# Designing a minibinder against a GCN5-related N-acetyltransferase

This site on the GCN5-related N-acetyltransferase from Candidatus Nitrosacidococcus poses a mixed chemical problem. Its helices present nonpolar side chains among charged and polar ones, while nearby strand and loop segments offer backbone groups. A binder has to cover the greasy surface without leaving polar groups buried and unpaired.

Target sequence: MIRQATLSDLDCLIFLEHSCFNSDRLSHRQLRYMLTQANGQILVAEQSGAILGYGLLLFKKNSSISRLYSIAVASTARRKRIGEALVRESEIFAQTRGSTALRLEIRVDNHASLRLFHQLGYKKIKELRGYYEDGTDGVRLEKQFK

Starting binder, 78 residues: MSEKLKKKGLIGIYLYESDGKYTAKMTFEDNGKIEIAAYKLDAEQAEEALEYLKKNHPKGYEEYLKKKEEFKKLFEER

Co-folded model of the target and the binder:
């Protein structure tokens, strides 16, 4: 169900981006770069030919901490289950690449995501004042693998 | 009805075509719940989806026609 994305998924990812976000969307060029050149990986959630969501991982050459840069789920009925699967597979992928932790930033008003990540063992490590374009604060969450 | 392509409950679609391949954003309604998914379609499947929408949910088809040029812009480079 969760698999690595390829360039053939690019146009589906564009539609998911538009469906899931009102601002700060990844552009066509950014997604192509992520699929072909970046030090990262996109994982997609697929069921019966439907592309339902994705997770975007970034790695840094001199860091054992990977970043979950973006996660999007278009399915409302299955949002929690698909979101959990994307995070767990992202953790596995990051560990396979030698990461010791996975880190992300979330808006403080995104209560559903905050609950999900806390249930999955993520801890708040920093408060980020005015982090988002609309002035909303963010928090940085991290899960240590070992 | 095709076993491969889900059409039941379809209330909206956006299509993008490139090199004979179609990418669709399909919106379904079931008991007041909205579901959105992206699909890779061939031309026959895209035509089937549009025909279903036109026949069964003409307002959704009209919205597709109204906004299809707007949605093409999502695939332009910035």
């Amino acid at each position: 169900m969760i698999r690595q994305a390829t360039l053939s998924d690019l146009d589906c990812l564009i539609f998911l981006e538009h469906s899931c976000f009102n601002s700060d969307r990844l552009s066509h060029r950014q997604l192509r770069y992520m699929l072909t050149q970046a030090n990262g990986q996109i994982l997609v959630a697929e069921q019966s030919g439907a592309i339902l969501g994705y997770g975007l991982l970034l790695f840094k050459k001199n860091s054992s901490i990977s970043r979950l840069y973006s996660i999007a789920v278009a399915s409302t009925a299955r949002r929690k289950r698909i979101g959990e699967a994307l995070v767990r597979e992202s953790e596995i992928f990051a560990q396979t690449r030698g990461s010791t932790a996975l880190r992300l930033e979330i808006r403080v008003d995104n209560h559903a995501s905050l609950r999900l990540f806390h249930q999955l063992g993520y801890k708040k490590i920093k408060e980020l004042r005015g982090y988002y374009e609309d002035g909303t604060d963010g928090v940085r969450l991290e899960k240590q693998f070992k | 009805m095709s076993e491969k392509l889900k059409k039941k409950g379809l209330i909206g679609i956006y299509l993008y075509e490139s090199d004979g391949k179609y990418t669709a954003k399909m919106t379904f309604e079931d008991n007041g719940k909205i579901e959105i998914a992206a699909y890779k379609l061939d031309a026959e499947q895209a035509e089937e989806a549009l025909e279903y929408l036109k026949k069964n949910h003409p307002k959704g088809y009209e919205e597709y026609l109204k906004k299809k040029e707007e949605f093409k812009k999502l695939f332009e480079e910035r």

All structures and binding outcomes here are computed, not measured. Each design is compared with its parent, the best design so far. Target residues are labelled as such, and all others belong to the binder.

## 1. Y16N+E35Q+Q45E

Y16N+E35Q+Q45E is predicted to leave binding about the same, so the parent stays. On strand 1, Y16 rests against target D11 and F15, whereas N16 hydrogen-bonds to that aspartate. On strand 3, Q35 still touches target A77 but loses the hydrogen bonds to its backbone and to target S75. Position 45, on helix 1, makes no lasting contact. The gains and losses may cancel.

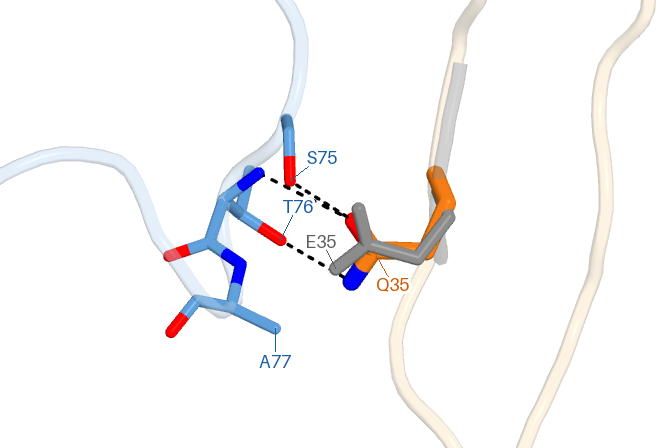
E35Q near target S75, T76 and A77, with the old side chain gray, the new one orange and target residues blue. In every panel, a dashed line is a polar contact in that particular model; a bond that most other predictions lack is treated as absent in the text.

## 2. A37V+A38G

A37V+A38G is predicted to diminish binding sharply and is dropped. In the parent's strand 3, A37 only grazes the target, while A38 sits against target C12 and L16 and pairs its backbone with target I51. The variant cannot be placed reliably. Glycine removes a packing methyl group and may loosen the strand, though valine could share the blame.

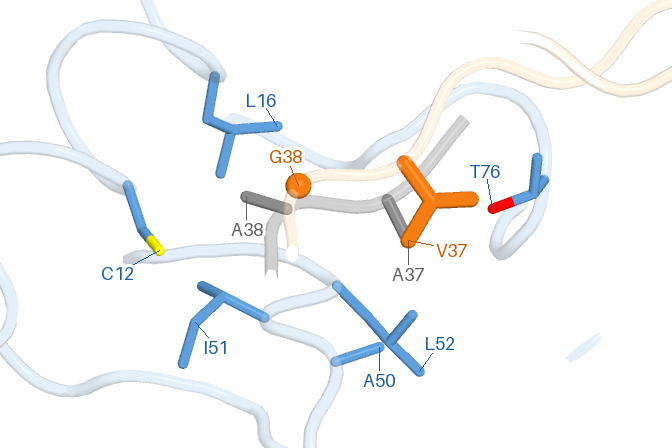
A37V+A38G beside target C12, L16, A50, I51, L52 and T76.

## 3. T23F+K25A

With T23F+K25A, predicted binding is greatly diminished, and the parent stands. Both original residues reach from strand 2 to target F15, and T23 also meets target D11 and C12. No dependable complex emerges. Phenylalanine may crowd position 23, while alanine removes the long carbon chain with which lysine covers the target ring.

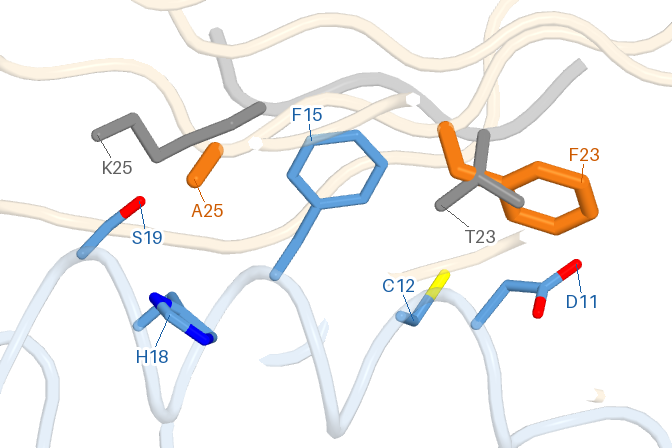
T23F+K25A beside target D11, C12, F15, H18 and S19.

## 4. K25M+A38V

K25M+A38V is predicted to boost binding and becomes the parent. M25 keeps the contact with target F15 and adds target S19. V38 preserves alanine's contacts and also reaches target F15. Fuller nonpolar cover of this ring plausibly outweighs the loss of K40's hydrogen bond to target S8, although neither swap is tested alone.

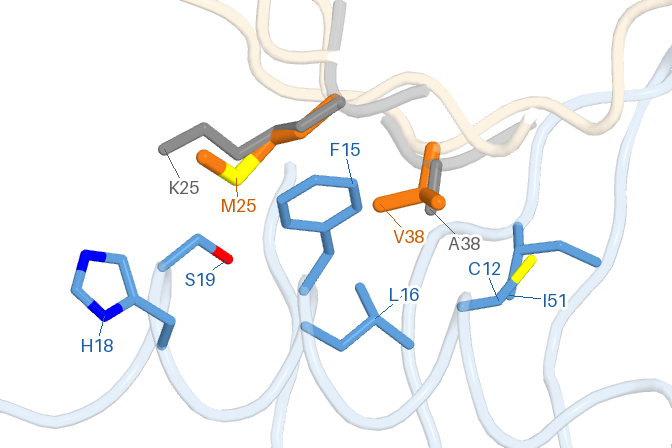
K25M+A38V among target C12, F15, L16, S19 and I51.

## 5. A24P+E77K

A24P+E77K is discarded because it is predicted to diminish binding severely. In the parent, A24 brushes target F15, and E77, in the tail, lies against target H28 and forms a salt bridge with target R32. The variant's placement is uncertain. Proline could disrupt strand 2, and lysine replaces an attractive charge with a repulsive one.

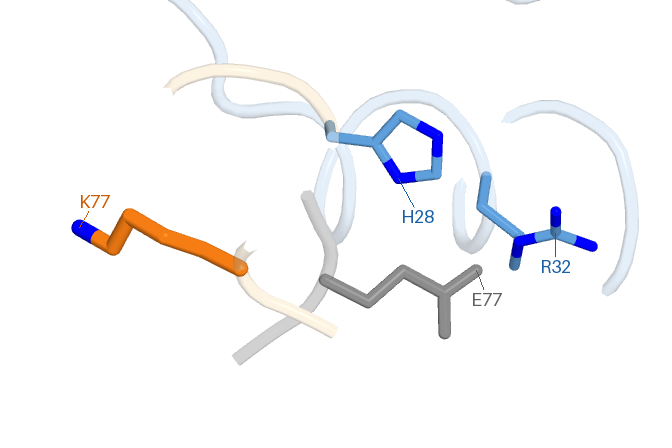
E77K beside target H28 and R32.

## 6. V38L+E77D

V38L+E77D is predicted to diminish binding strongly, so neither swap is kept. L38 retains the backbone pairing but trades packing with target L16 for target I51, and I36 loses touch with target S19. D77 hydrogen-bonds to target H28 but lacks the salt bridge. Length may matter at both positions, with leucine too long and aspartate too short.

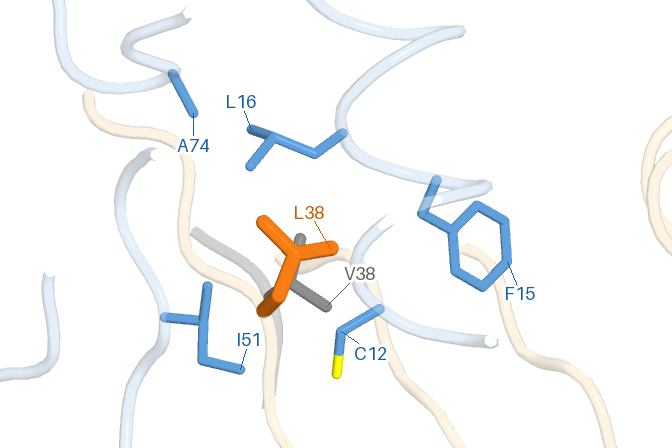
V38L among target C12, F15, L16, I51 and A74.

## 7. F28W+E77K

Predicted binding diminishes steeply with F28W+E77K, leaving the parent in place. Neither residue at position 28 engages the target steadily. K77 still touches target H28 but cannot form the salt bridge to target R32. Charge reversal is a likely cause, though tryptophan might also disturb the binder's fold.

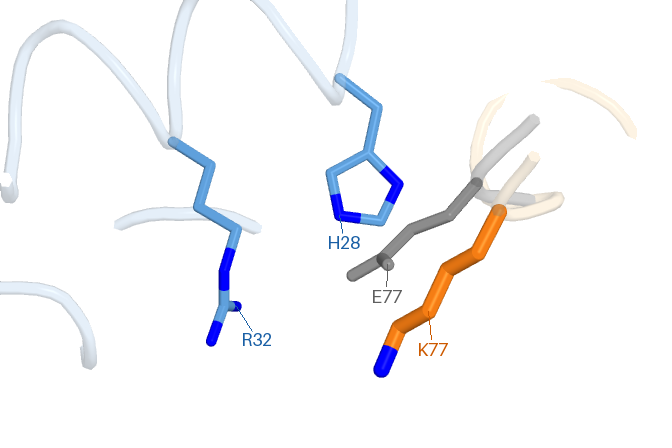
E77K with target H28 and R32.

## 8. L74M+F75Y+E77R

L74M+F75Y+E77R is predicted to diminish binding greatly and is set aside. On the parent's helix 2, L74 meets target H18, and F75 covers target D11, I14 and F15. With no trustworthy model of the new complex, the cause is unclear. Tyrosine may bury a hydroxyl, and arginine may repel target R32.

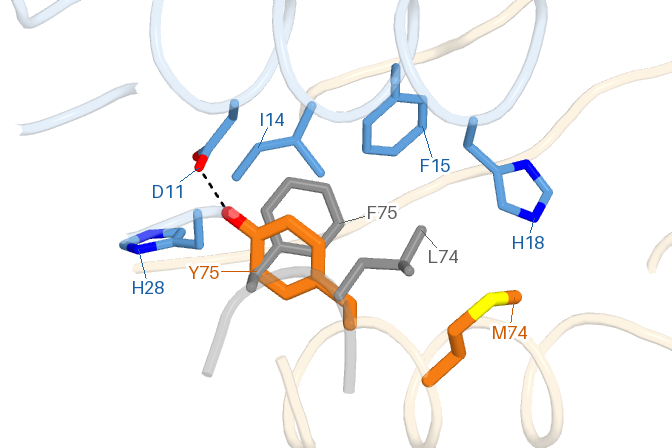
L74M+F75Y near target D11, I14, F15, H18 and H28.

## 9. Y16N+K40Y

Y16N+K40Y leaves predicted binding essentially unchanged and is not adopted. N16 hydrogen-bonds to target D11 while still touching target F15. Y40 exchanges a salt bridge with target D9 for a hydrogen bond, removes a positive charge near target R3, and reaches target I51. Packing lost at E35, I36 and V38 may offset any benefit.

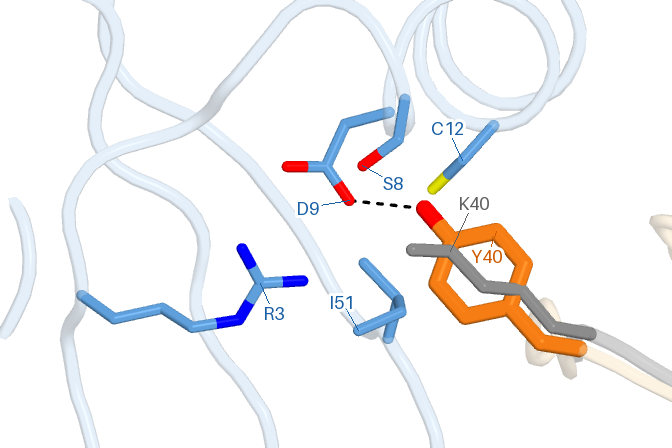
K40Y among target R3, S8, D9, C12 and I51.

## 10. I13M+Y16N+F71Y

I13M+Y16N+F71Y brings a predicted boost in binding, and all three swaps carry forward. Y71 gives up phenylalanine's contact with target F15 but stays against target H18 and adds a hydrogen bond to it. N16 again bonds to target D11, while position 13 has no lasting contact before or after. Both earlier Y16N designs are neutral, which hints at a role for Y71 without isolating it.

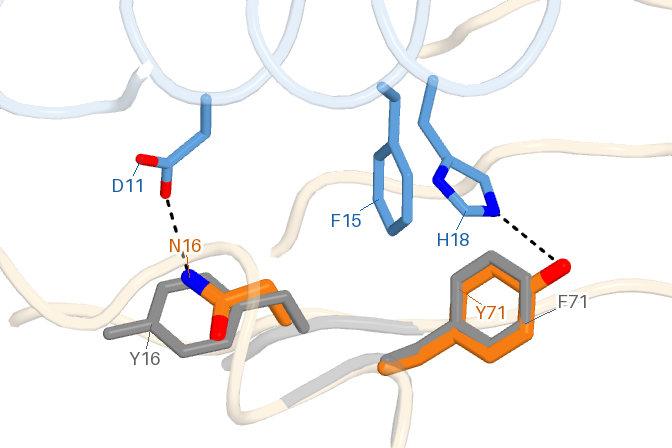
Y16N+F71Y beside target D11, F15 and H18.

## 11. Y14G+E77A

Y14G+E77A is predicted to diminish binding sharply, and the parent is retained. Glycine loses nearly all of tyrosine's contact with target F15. A77 only skims target H28 and has no bridge to target R32. Other contacts rearrange, but apparently cannot make up for the missing ring and charge.

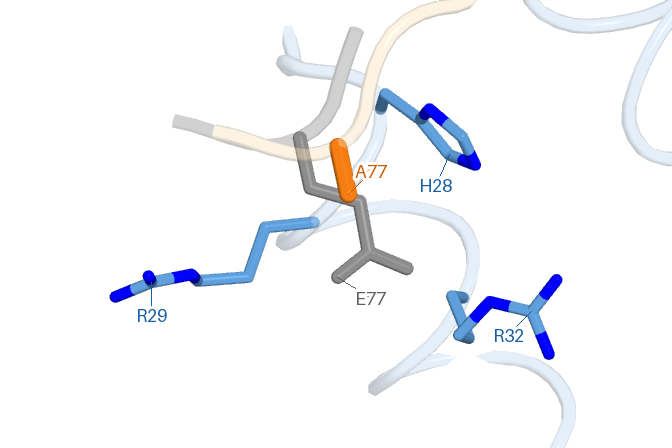
E77A near target H28, R29 and R32.

## 12. A24Y+F75D

A24Y+F75D heavily diminishes predicted binding and goes no further. The parent's F75 covers target D11, I14 and F15, but the variant finds no convincing binding mode. Aspartate would put a negative charge against nonpolar surface and beside another acid. The bulk of Y24 might also strain the fold.

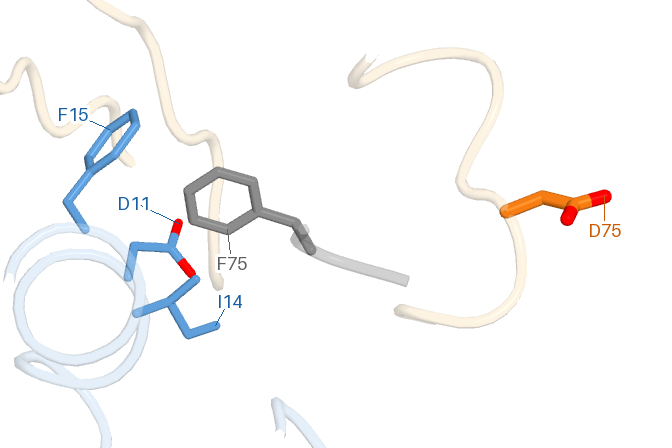
F75D laid onto the parent's pose, with target D11, I14 and F15.

## 13. F75M+E76P

For F75M+E76P, the prediction is greatly diminished binding, so the parent stays. M75 touches the same patch as phenylalanine, and P76 moves against target H28. However, backbone hydrogen bonds linking position 75 to target H28 and R78 to target R29 disappear. Proline may distort the tail, or flexible methionine may fill the patch less well than a ring.

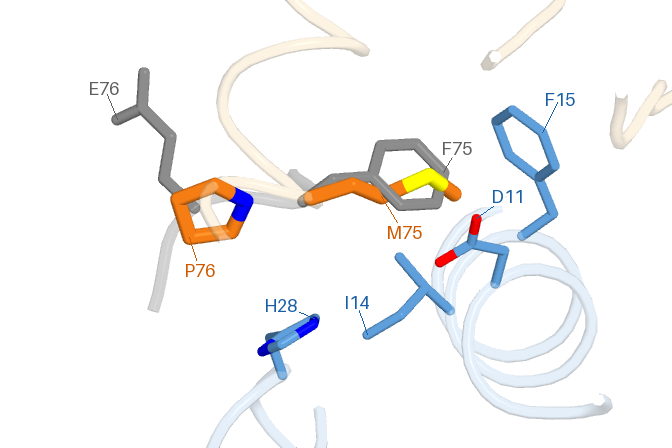
F75M+E76P beside target D11, I14, F15 and H28.

## 14. Y71H+F75N+E76S

Y71H+F75N+E76S is predicted to diminish binding severely and is dropped. The model is too uncertain to assign new contacts. Small, polar asparagine probably cannot replace phenylalanine against target I14 and F15, and histidine may not reproduce tyrosine's bond to target H18. E76 has little contact to lose.

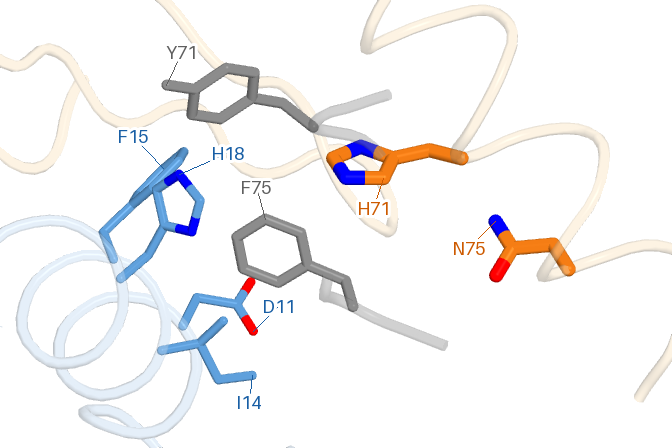
Y71H+F75N laid onto the parent's pose, with target D11, I14, F15 and H18.

## 15. T23A+I36V

T23A+I36V is predicted to boost binding, making it the new parent. A23 keeps threonine's contacts with target D11, C12 and F15. V36 loses contact with target A74 but gains backbone hydrogen bonds to target S75 and T76, replacing bonds from I34 and E35. K40 also pairs its backbone with target G49. The smaller side chains may let the sheet settle more snugly.

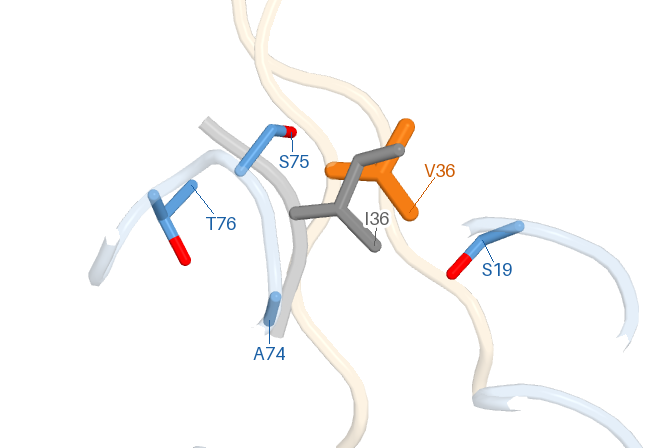
I36V beside target S19, A74, S75 and T76.

## 16. S18K+V36P

S18K+V36P is predicted to diminish binding and is not kept. K18 loses serine's hydrogen bond to target D11 and brings a positive charge near target R32. P36 still touches target S19, but the bonds to target S75 and T76 vanish, consistent with proline's missing backbone NH. Either swap could be responsible.

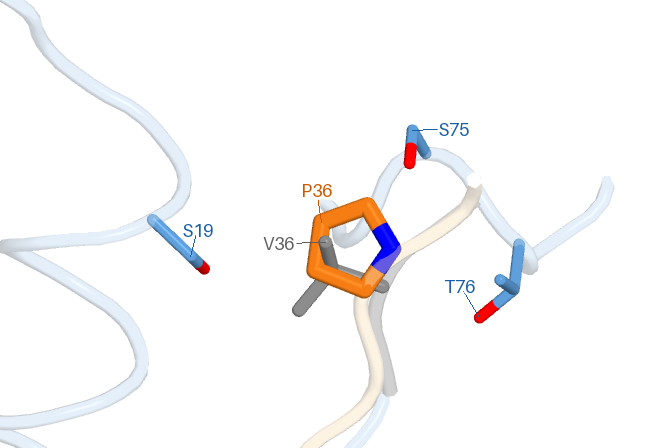
V36P beside target S19, S75 and T76.

## The final design

Design 15 is the best overall. It carries I13M+Y16N+T23A+K25M+I36V+A38V+F71Y, has a confidently modelled interface, and is predicted to bind far better than the start.

Final sequence: MSEKLKKKGLIGMYLNESDGKYAAMMTFEDNGKIEVAVYKLDAEQAEEALEYLKKNHPKGYEEYLKKKEEYKKLFEER

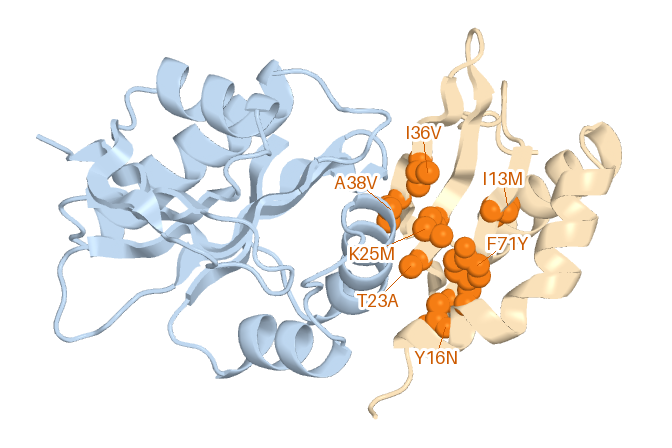
The whole final complex, with the target pale blue, the binder pale orange and side chains that differ from the start as orange spheres.

## What this target wants

The predictions favor nonpolar cover around target F15, supplied by Y14, A23, M25, V38, L74 and F75. Because swaps come in groups, individual preferences are inferred: a small residue at 23, methionine at 25, valine at 38, an aromatic ring at 14 and phenylalanine at 75.

Around this core, the models favor backbone pairing from positions 36, 38 and 40 to target T76, I51 and G49, respectively. Small polar residues at 16 and 18 suit target D11, and glutamate at 77 has the charge and reach for target R32. The case for Y71 is weaker, since its bond to target H18 is not among the final contacts.

The designs predicted to fare worse suggest avoiding proline in the strands or tail, bulk at 23, glycine at 14, glycine or leucine at 38, positive charge near target R32, and replacement of F75 or E77.